Fitting an antibody to a bacterial DUF1778 protein

An aspartate sat at the end of a helix in our target, a bacterial DUF1778 domain-containing protein, with three glutamates following it in a loop. The binder was an antibody Fv that covered this acidic stretch and the neighbouring helices. All structures and binding effects described here came from computation, not experiment.

Target: MSYREQKKFLEELRKQEFRMSPKDGDVFKMFVKRDKDEEEFDTVSFAKLKELYDKYITNRPKPTAEELFRKFTGNK

Starting design: VH: QVQLQESGPGLVKPSQTLSLTCSFSGFLSRKYSMRIGWIRQPSGKGLEWLAHISRSDDKYYNPSLKSRLTISKDTSKNQVSLKITSVTAADTAVYFCAHLRGFTQYFDYWGQGTLVTVSS VL: DIQMTQSTSSLSASVGDRVTITCRASQSIDKTLNWYQQKPGKAVKLLIYYTSYLHSGVPSRFSGSGSGTDYTLTISSLQQEDFATYFCQQGYSTPLTFGQGTKLEIK

Folding the sequences together gives this model.
Amino acid sequence: MSYREQKKFLEELRKQEFRMSPKDGDVFKMFVKRDKDEEEFDTVSFAKLKELYDKYITNRPKPTAEELFRKFTGNK
Amino acid sequence: QVQLQESGPGLVKPSQTLSLTCSFSGFLSRKYSMRIGWIRQPSGKGLEWLAHISRSDDKYYNPSLKSRLTISKDTSKNQVSLKITSVTAADTAVYFCAHLRGFTQYFDYWGQGTLVTVSS
Amino acid sequence: DIQMTQSTSSLSASVGDRVTITCRASQSIDKTLNWYQQKPGKAVKLLIYYTSYLHSGVPSRFSGSGSGTDYTLTISSLQQEDFATYFCQQGYSTPLTFGQGTKLEIK
């Protein structure tokens, strides 16, 4: 059900809002307003939300402790 | 299913306040959250957005008329109202209410419109 | 404010013709462009939202395209019921604004 995914995506994205570009942050705020109005997003709106989610959640690799250790110590 | 119906005074004298009411029904699911806008059309002319209001009471006004417009809602009656103060002949138009939806802000359902004539 | 311009105010065509109606925004609206049909004595009808998405119940002969500032509505084979006035509208930012309309008349 896309409404449950809508809620999940918005909740996770809120934790990343401080990393968003100004443009992306404005888009996110608009989605939050639509959700506050209890609007189930249409196909276009959900696709746009999914794009934002992929950019800041799905496709944002977290460096491992090993990767950070290698970078600081110069190990390969 | 989704229905909107405008009501208004028909005739208003210059300098008076024009009051319009939009009654709506069929907004039973989250798909049709209450966001209602007002659009007007002078005879033989284009469409002009005036205002809209959201379920959470966010209000947006056309800045060209902002000081003259007041939009409000009564969710217990399924109504949205628009007032336009200090009317002139330039306010003569057909007035529509419409449901506003989506990220791209489109009006998916419209009322049939109500004619308001400003005349002495 | 974003101005919407429909350069053609009136257009004559015959049943069966392919008709294109254009709409230009004064700045980029990122495909946030909607199309409406208005017939005398009838409610305004949404045809297309977000440039190219057909609204429920709209015949497939209607299509939309465009990006940036330039957008088009196309009717691939004009039917008798398609004679109407067509408006574009940007939903990118308030004030929400409409083009002045293009009246499609029978030739």

Numbering is sequential along each chain, and antibody residues carry a VH or VL label, while target residues do not. At the start, VH Arg35 and VH Arg55 formed salt bridges with Glu39 and Glu38, VH Phe103 lay against Val27, Met30 and Phe31, and VL tyrosines covered Val44. Each mutant was compared with the best design so far, the reference.

The first mutant changed VH Tyr32 to Arg, VH Arg101 to Glu and VH Gly102 to Asn, and our model suggested that this greatly hindered recognition. VH Gly102 had hydrogen-bonded to Glu39 through its backbone, and VH Arg101 had grazed the acidic loop, which might repel a glutamate. No reliable complex emerged to test that idea.

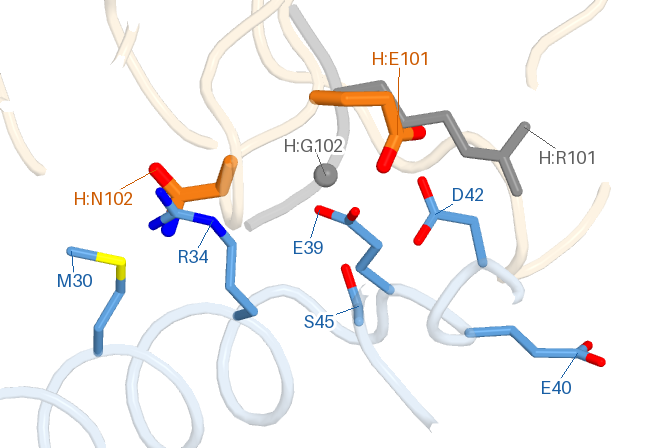
VH Gly102 to Asn and VH Arg101 to Glu overlaid on the reference pose near Glu39 and Asp42, with old side chains gray, new ones orange and target residues blue. The close-ups each come from a single predicted structure, whose polar contacts are dashed; the text counts only contacts that most of the models share.

With VH Lys31 to Arg, VH Ser33 to Asn, VH Arg101 to Asn and VH Gln105 to Trp in place, predicted binding was far worse. Only VH Ser33 had made substantial contact, with Glu39 and the Asp37 backbone. The mutant's placement was uncertain, leaving the cause open.

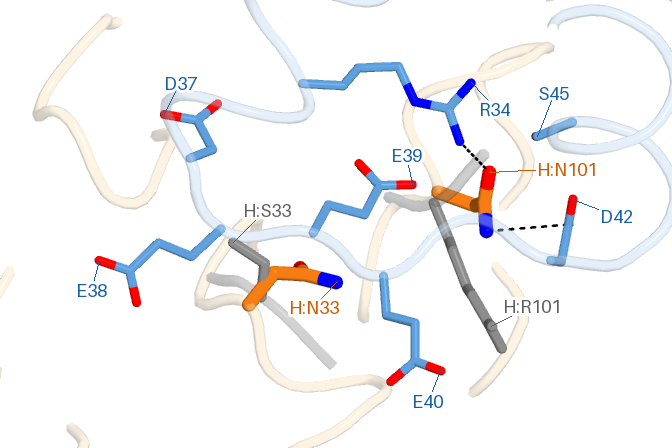
VH Ser33 to Asn and VH Arg101 to Asn, beside Asp37, Glu39 and Asp42.

With VH Lys31 to Arg, VH Tyr32 to Arg, VH Arg101 to Lys and VH Gly102 to Lys, the antibody was expected to bind much less avidly. It found no convincing pose despite bringing more positive charge toward an acidic loop. Perhaps lysine could not fit where glycine had approached Glu39.

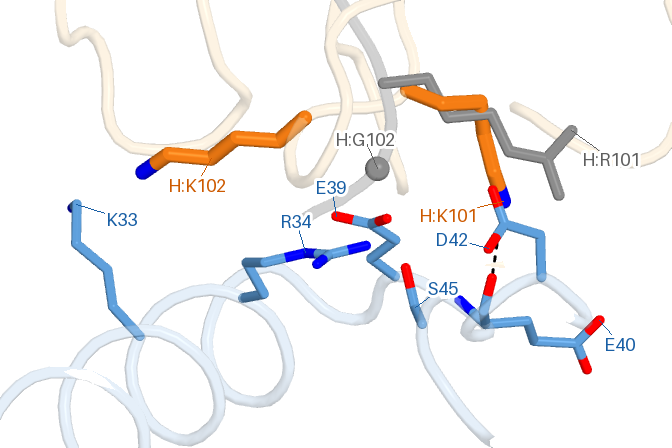
VH Gly102 to Lys and VH Arg101 to Lys, near Glu39, Glu40 and Asp42.

Changing VH Ser56 to Gly, VH Thr104 to Ser and VL Tyr53 to Asn left modelled recognition about the same. VH Gly56 kept the backbone hydrogen bond to Asp37 but lacked serine's side-chain bond, and VL Asn53 still rested on Val44. VH Ser33 also lost its bond to Asp37. These losses seemed tolerable, but the starting design remained the reference.

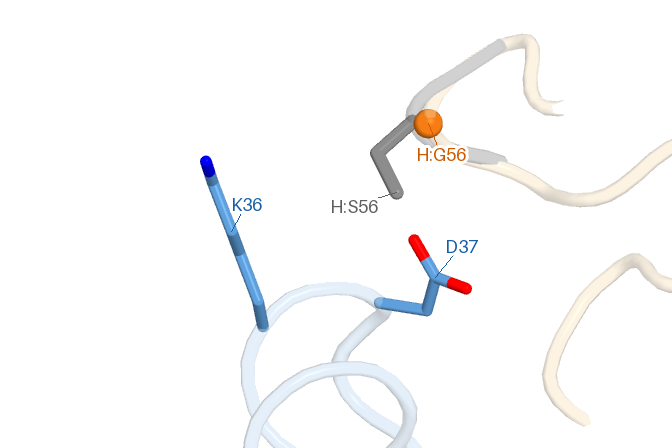
VH Ser56 to Gly, with Lys36 and Asp37.

With VH Arg30 to Lys, VH Ser33 to Phe, VH Ser54 to Lys and VH Tyr106 to Asn in place, computed binding fell sharply. VH Arg30 had leaned on Tyr3, VH Ser33 on Glu39, and VH Tyr106 had hydrogen-bonded to Asp42. Without a trustworthy new structure, the effects could not be separated.

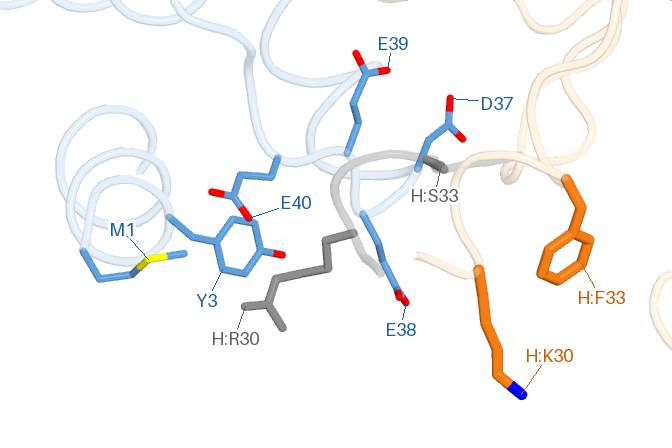
VH Arg30 to Lys and VH Ser33 to Phe, overlaid on the reference pose near Tyr3 and Asp37 through Glu40.

With VH Ser33 to Arg, VH Tyr60 to Ser and VH Arg101 to Gly, the antibody may well have bound more avidly, according to the model. VH Arg33 stretched along Asp37, Glu38 and Glu39, hydrogen-bonding to the target backbone and forming a salt bridge with Glu38, while VH Arg35 gained one with Asp37. A long, positive side chain suits such a loop, and these gains plausibly outweighed the lost hydrogen bonds from VH Tyr60 to Lys33 and VH Gly102 to Glu39. All three edits entered the reference.

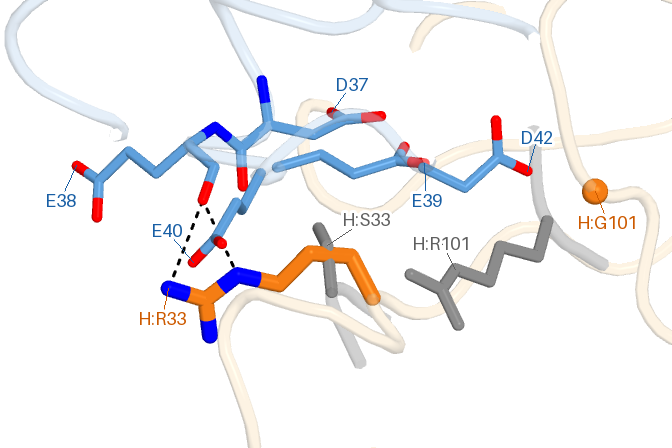
VH Ser33 to Arg and VH Arg101 to Gly, with Asp37, Glu38, Glu39 and Asp42.

The next mutant changed VH Ser56 to Asp, VH Gly102 to Trp and VL Tyr92 to Glu, which our model suggested severely hindered recognition. No dependable pose remained. Aspartate may have repelled Asp37, the serine's former partner, and tryptophan may have crowded Asp42 and Ser45.

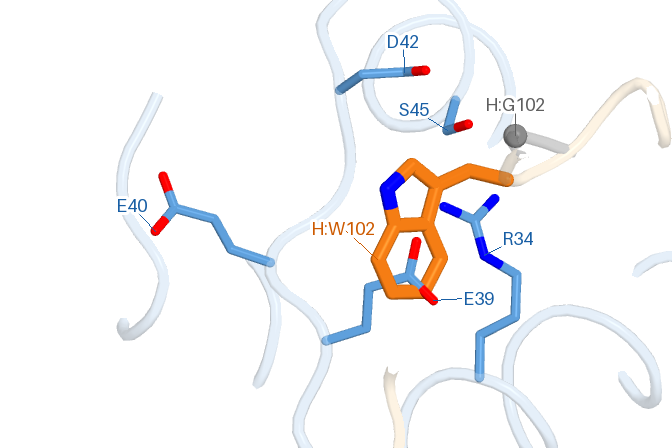
VH Gly102 to Trp, overlaid on the reference pose near Arg34, Asp42 and Ser45.

With VH Arg33 back to Ser, VH Leu100 to Val, VL Ser52 to Lys and VL Thr94 to Ser in place, predicted binding improved, and this became the reference. VH Ser33 hydrogen-bonded to Glu39 but gave up arginine's wider contacts, and the other three positions had no lasting contact before or after. The contacts did not explain the gain.

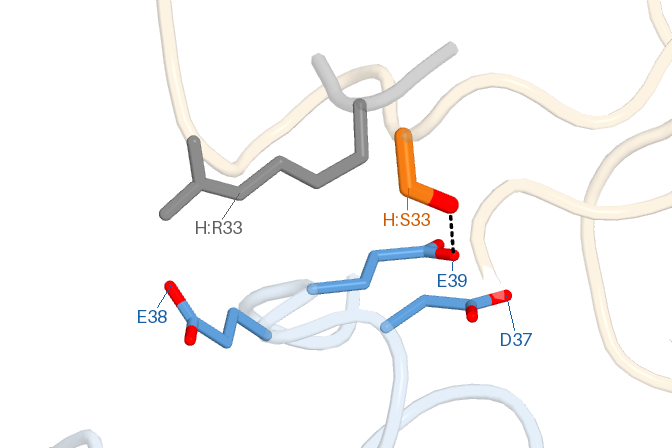
VH Arg33 to Ser, beside Asp37, Glu38 and Glu39.

With VH Ser33 to Ala, VH Arg35 to Leu, VH Gly102 to Gln and VL Tyr92 to Trp, much less avid binding was expected. The complex could not be modelled with confidence, but alanine could not have kept serine's hydrogen bond to Glu39, nor leucine the salt bridge to Asp37.

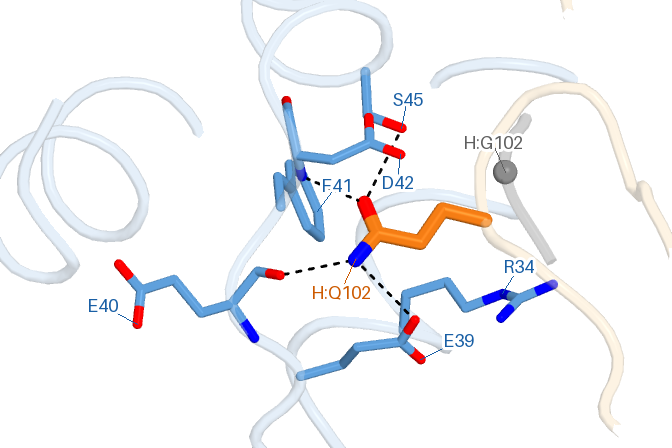
VH Gly102 to Gln, near Arg34, Glu39, Asp42 and Ser45.

Our model suggested that VH Gln105 to Met with VL Tyr49 to Leu greatly hindered recognition. The original residues had rested against Met30 and Val44, respectively. Hydrophobic replacements might seem suited to those partners, yet no credible pose emerged, so shape or polar groups may have mattered too.

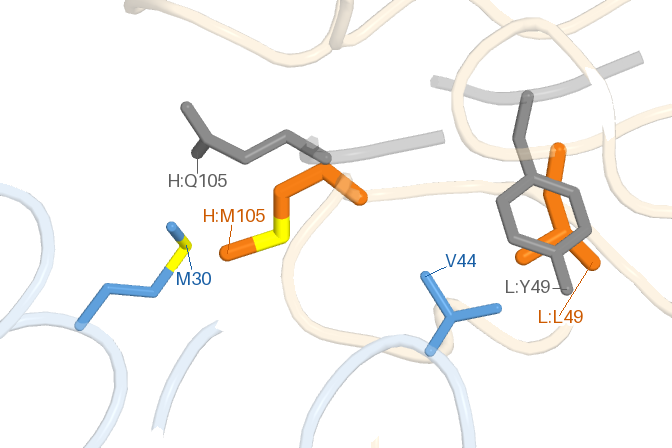
VL Tyr49 to Leu and VH Gln105 to Met, with Val44 and Met30.

With VH Met34 to Arg, VH Gly102 to Glu and VL Tyr92 to Gln in place, computed binding was far worse. VL Tyr92 had lain against Lys23, and VH Gly102 had brushed Asp42, where glutamate would add both bulk and a like charge. That was a possible cause, although the new geometry was unresolved.

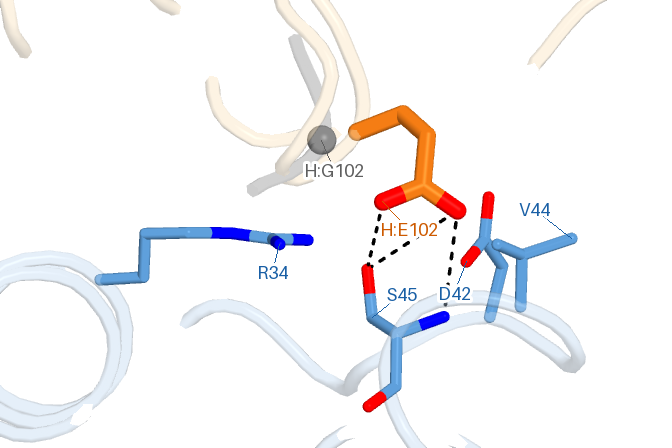
VH Gly102 to Glu, near Arg34, Asp42, Val44 and Ser45.

With VH Ser33 to Arg and VL Tyr92 to Arg, the antibody was predicted to bind more avidly. VH Arg33 again hydrogen-bonded to the backbone of Asp37 and Glu38, while VL Arg92 exchanged tyrosine's contact with Lys23 for a salt bridge with Asp26. Each put positive charge beside an acidic patch, so either or both could have helped. Both were carried into the reference.

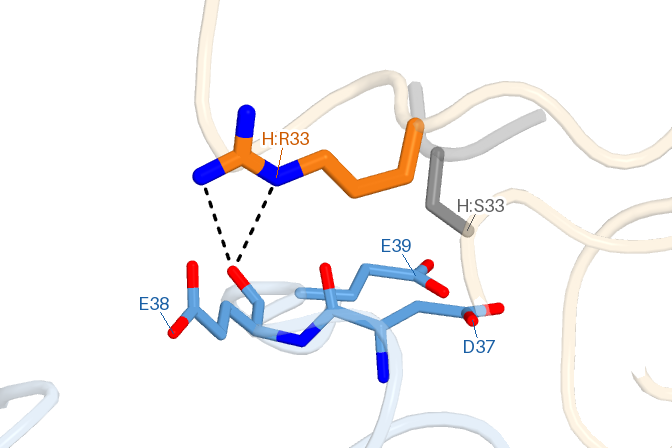
VH Ser33 to Arg, alongside Asp37, Glu38 and Glu39.

Changing VH Ser56 to Trp and VL Arg92 to Glu strongly hindered modelled recognition and left the pose in doubt. The small serine had sat against Lys36 and bonded to Asp37, perhaps leaving little room for tryptophan. The charge reversal would also have set an acid opposite Asp26.

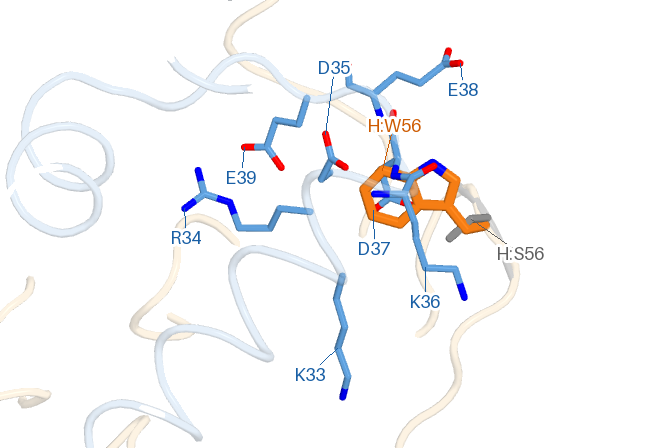
VH Ser56 to Trp, overlaid on the reference pose near Lys36 and Asp37.

With VH Arg30 to Lys, VH Ser54 to Asn and VH Asp58 to Lys in place, predicted binding dropped steeply. The old residues had paired with Glu40, Asp37 and Lys33, respectively. No reliable structure resulted, but turning the salt bridge with Lys33 into a meeting of two lysines was a plausible cost.

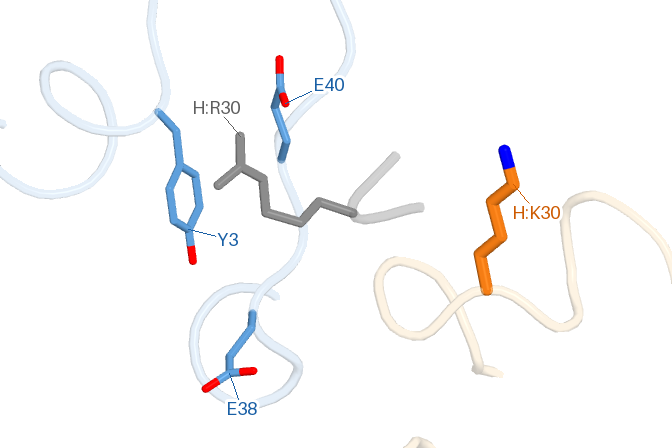
VH Arg30 to Lys, overlaid on the reference pose with Tyr3, Glu38 and Glu40.

With VH Tyr106 to Glu and VL Arg92 to Gln, the antibody may well have bound less avidly, by the model's estimate. VL Gln92 lost the salt bridge to Asp26, and VH Glu106 lost tyrosine's faint contact with Asp42. New salt bridges from VH Arg33 and VH Arg35 to the acidic loop apparently did not compensate.

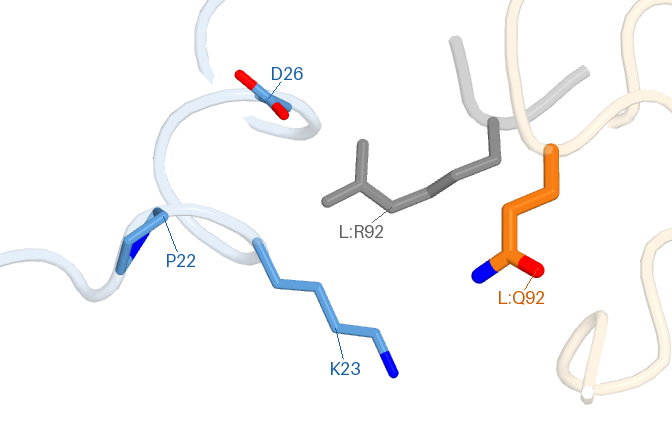
VL Arg92 to Gln, with Pro22, Lys23 and Asp26.

Our model suggested that VH Arg30 to Glu, VH Arg33 to Ile, VH Ser54 to Arg and VH Ser60 to Leu together greatly hindered recognition. The mutant had no well-defined pose. It had lost two arginines that engaged the acidic stretch, and VH Glu30 may have repelled Glu40.

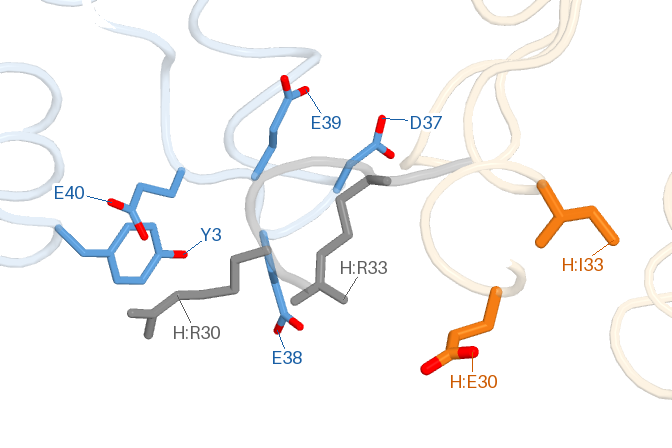
VH Arg30 to Glu and VH Arg33 to Ile, overlaid on the reference pose near Tyr3 and Asp37 through Glu40.

The best design was therefore the mutant that paired VH Arg33 with VL Arg92. It also inherited VH Ser60, VH Val100, VH Gly101, VL Lys52 and VL Ser94. Its predicted binding was far better than the starting design's, and its interface was modelled with confidence.

Final design: VH: QVQLQESGPGLVKPSQTLSLTCSFSGFLSRKYRMRIGWIRQPSGKGLEWLAHISRSDDKSYNPSLKSRLTISKDTSKNQVSLKITSVTAADTAVYFCAHVGGFTQYFDYWGQGTLVTVSS VL: DIQMTQSTSSLSASVGDRVTITCRASQSIDKTLNWYQQKPGKAVKLLIYYTKYLHSGVPSRFSGSGSGTDYTLTISSLQQEDFATYFCQQGRSSPLTFGQGTKLEIK

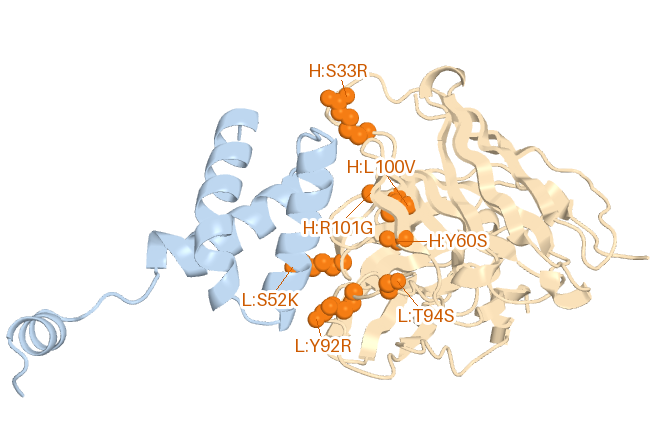
The final complex, with the target pale blue, the binder pale orange and side chains that differ from the start as orange spheres.

Overall, the predictions favored charge matched patch by patch. Arginines at VH 30, 33, 35 and 55 engaged Asp37 through Glu40, with small serines at VH 54 and 56 hydrogen-bonding to Asp37, although serine also served at VH 33. VL Arg92 met Asp26, while VH Asp58 and VL Asp30 answered Lys33 and Lys23. The helices took aromatic rings, with VH Phe103 against Val27 and Phe31, and tyrosines at VL 49, 50 and 53 around Val44. VH Gln105 covered Met30.

The predictions disfavored acids facing the target's acids, bulky replacements for the serines beside Asp37, and every mutant that replaced VH Gly102. Because edits always came in groups, these were patterns and not isolated effects. They pointed to a binder with long, positive side chains for the acidic patches, aromatics for the hydrophobic surface, and small residues where the two proteins came closest.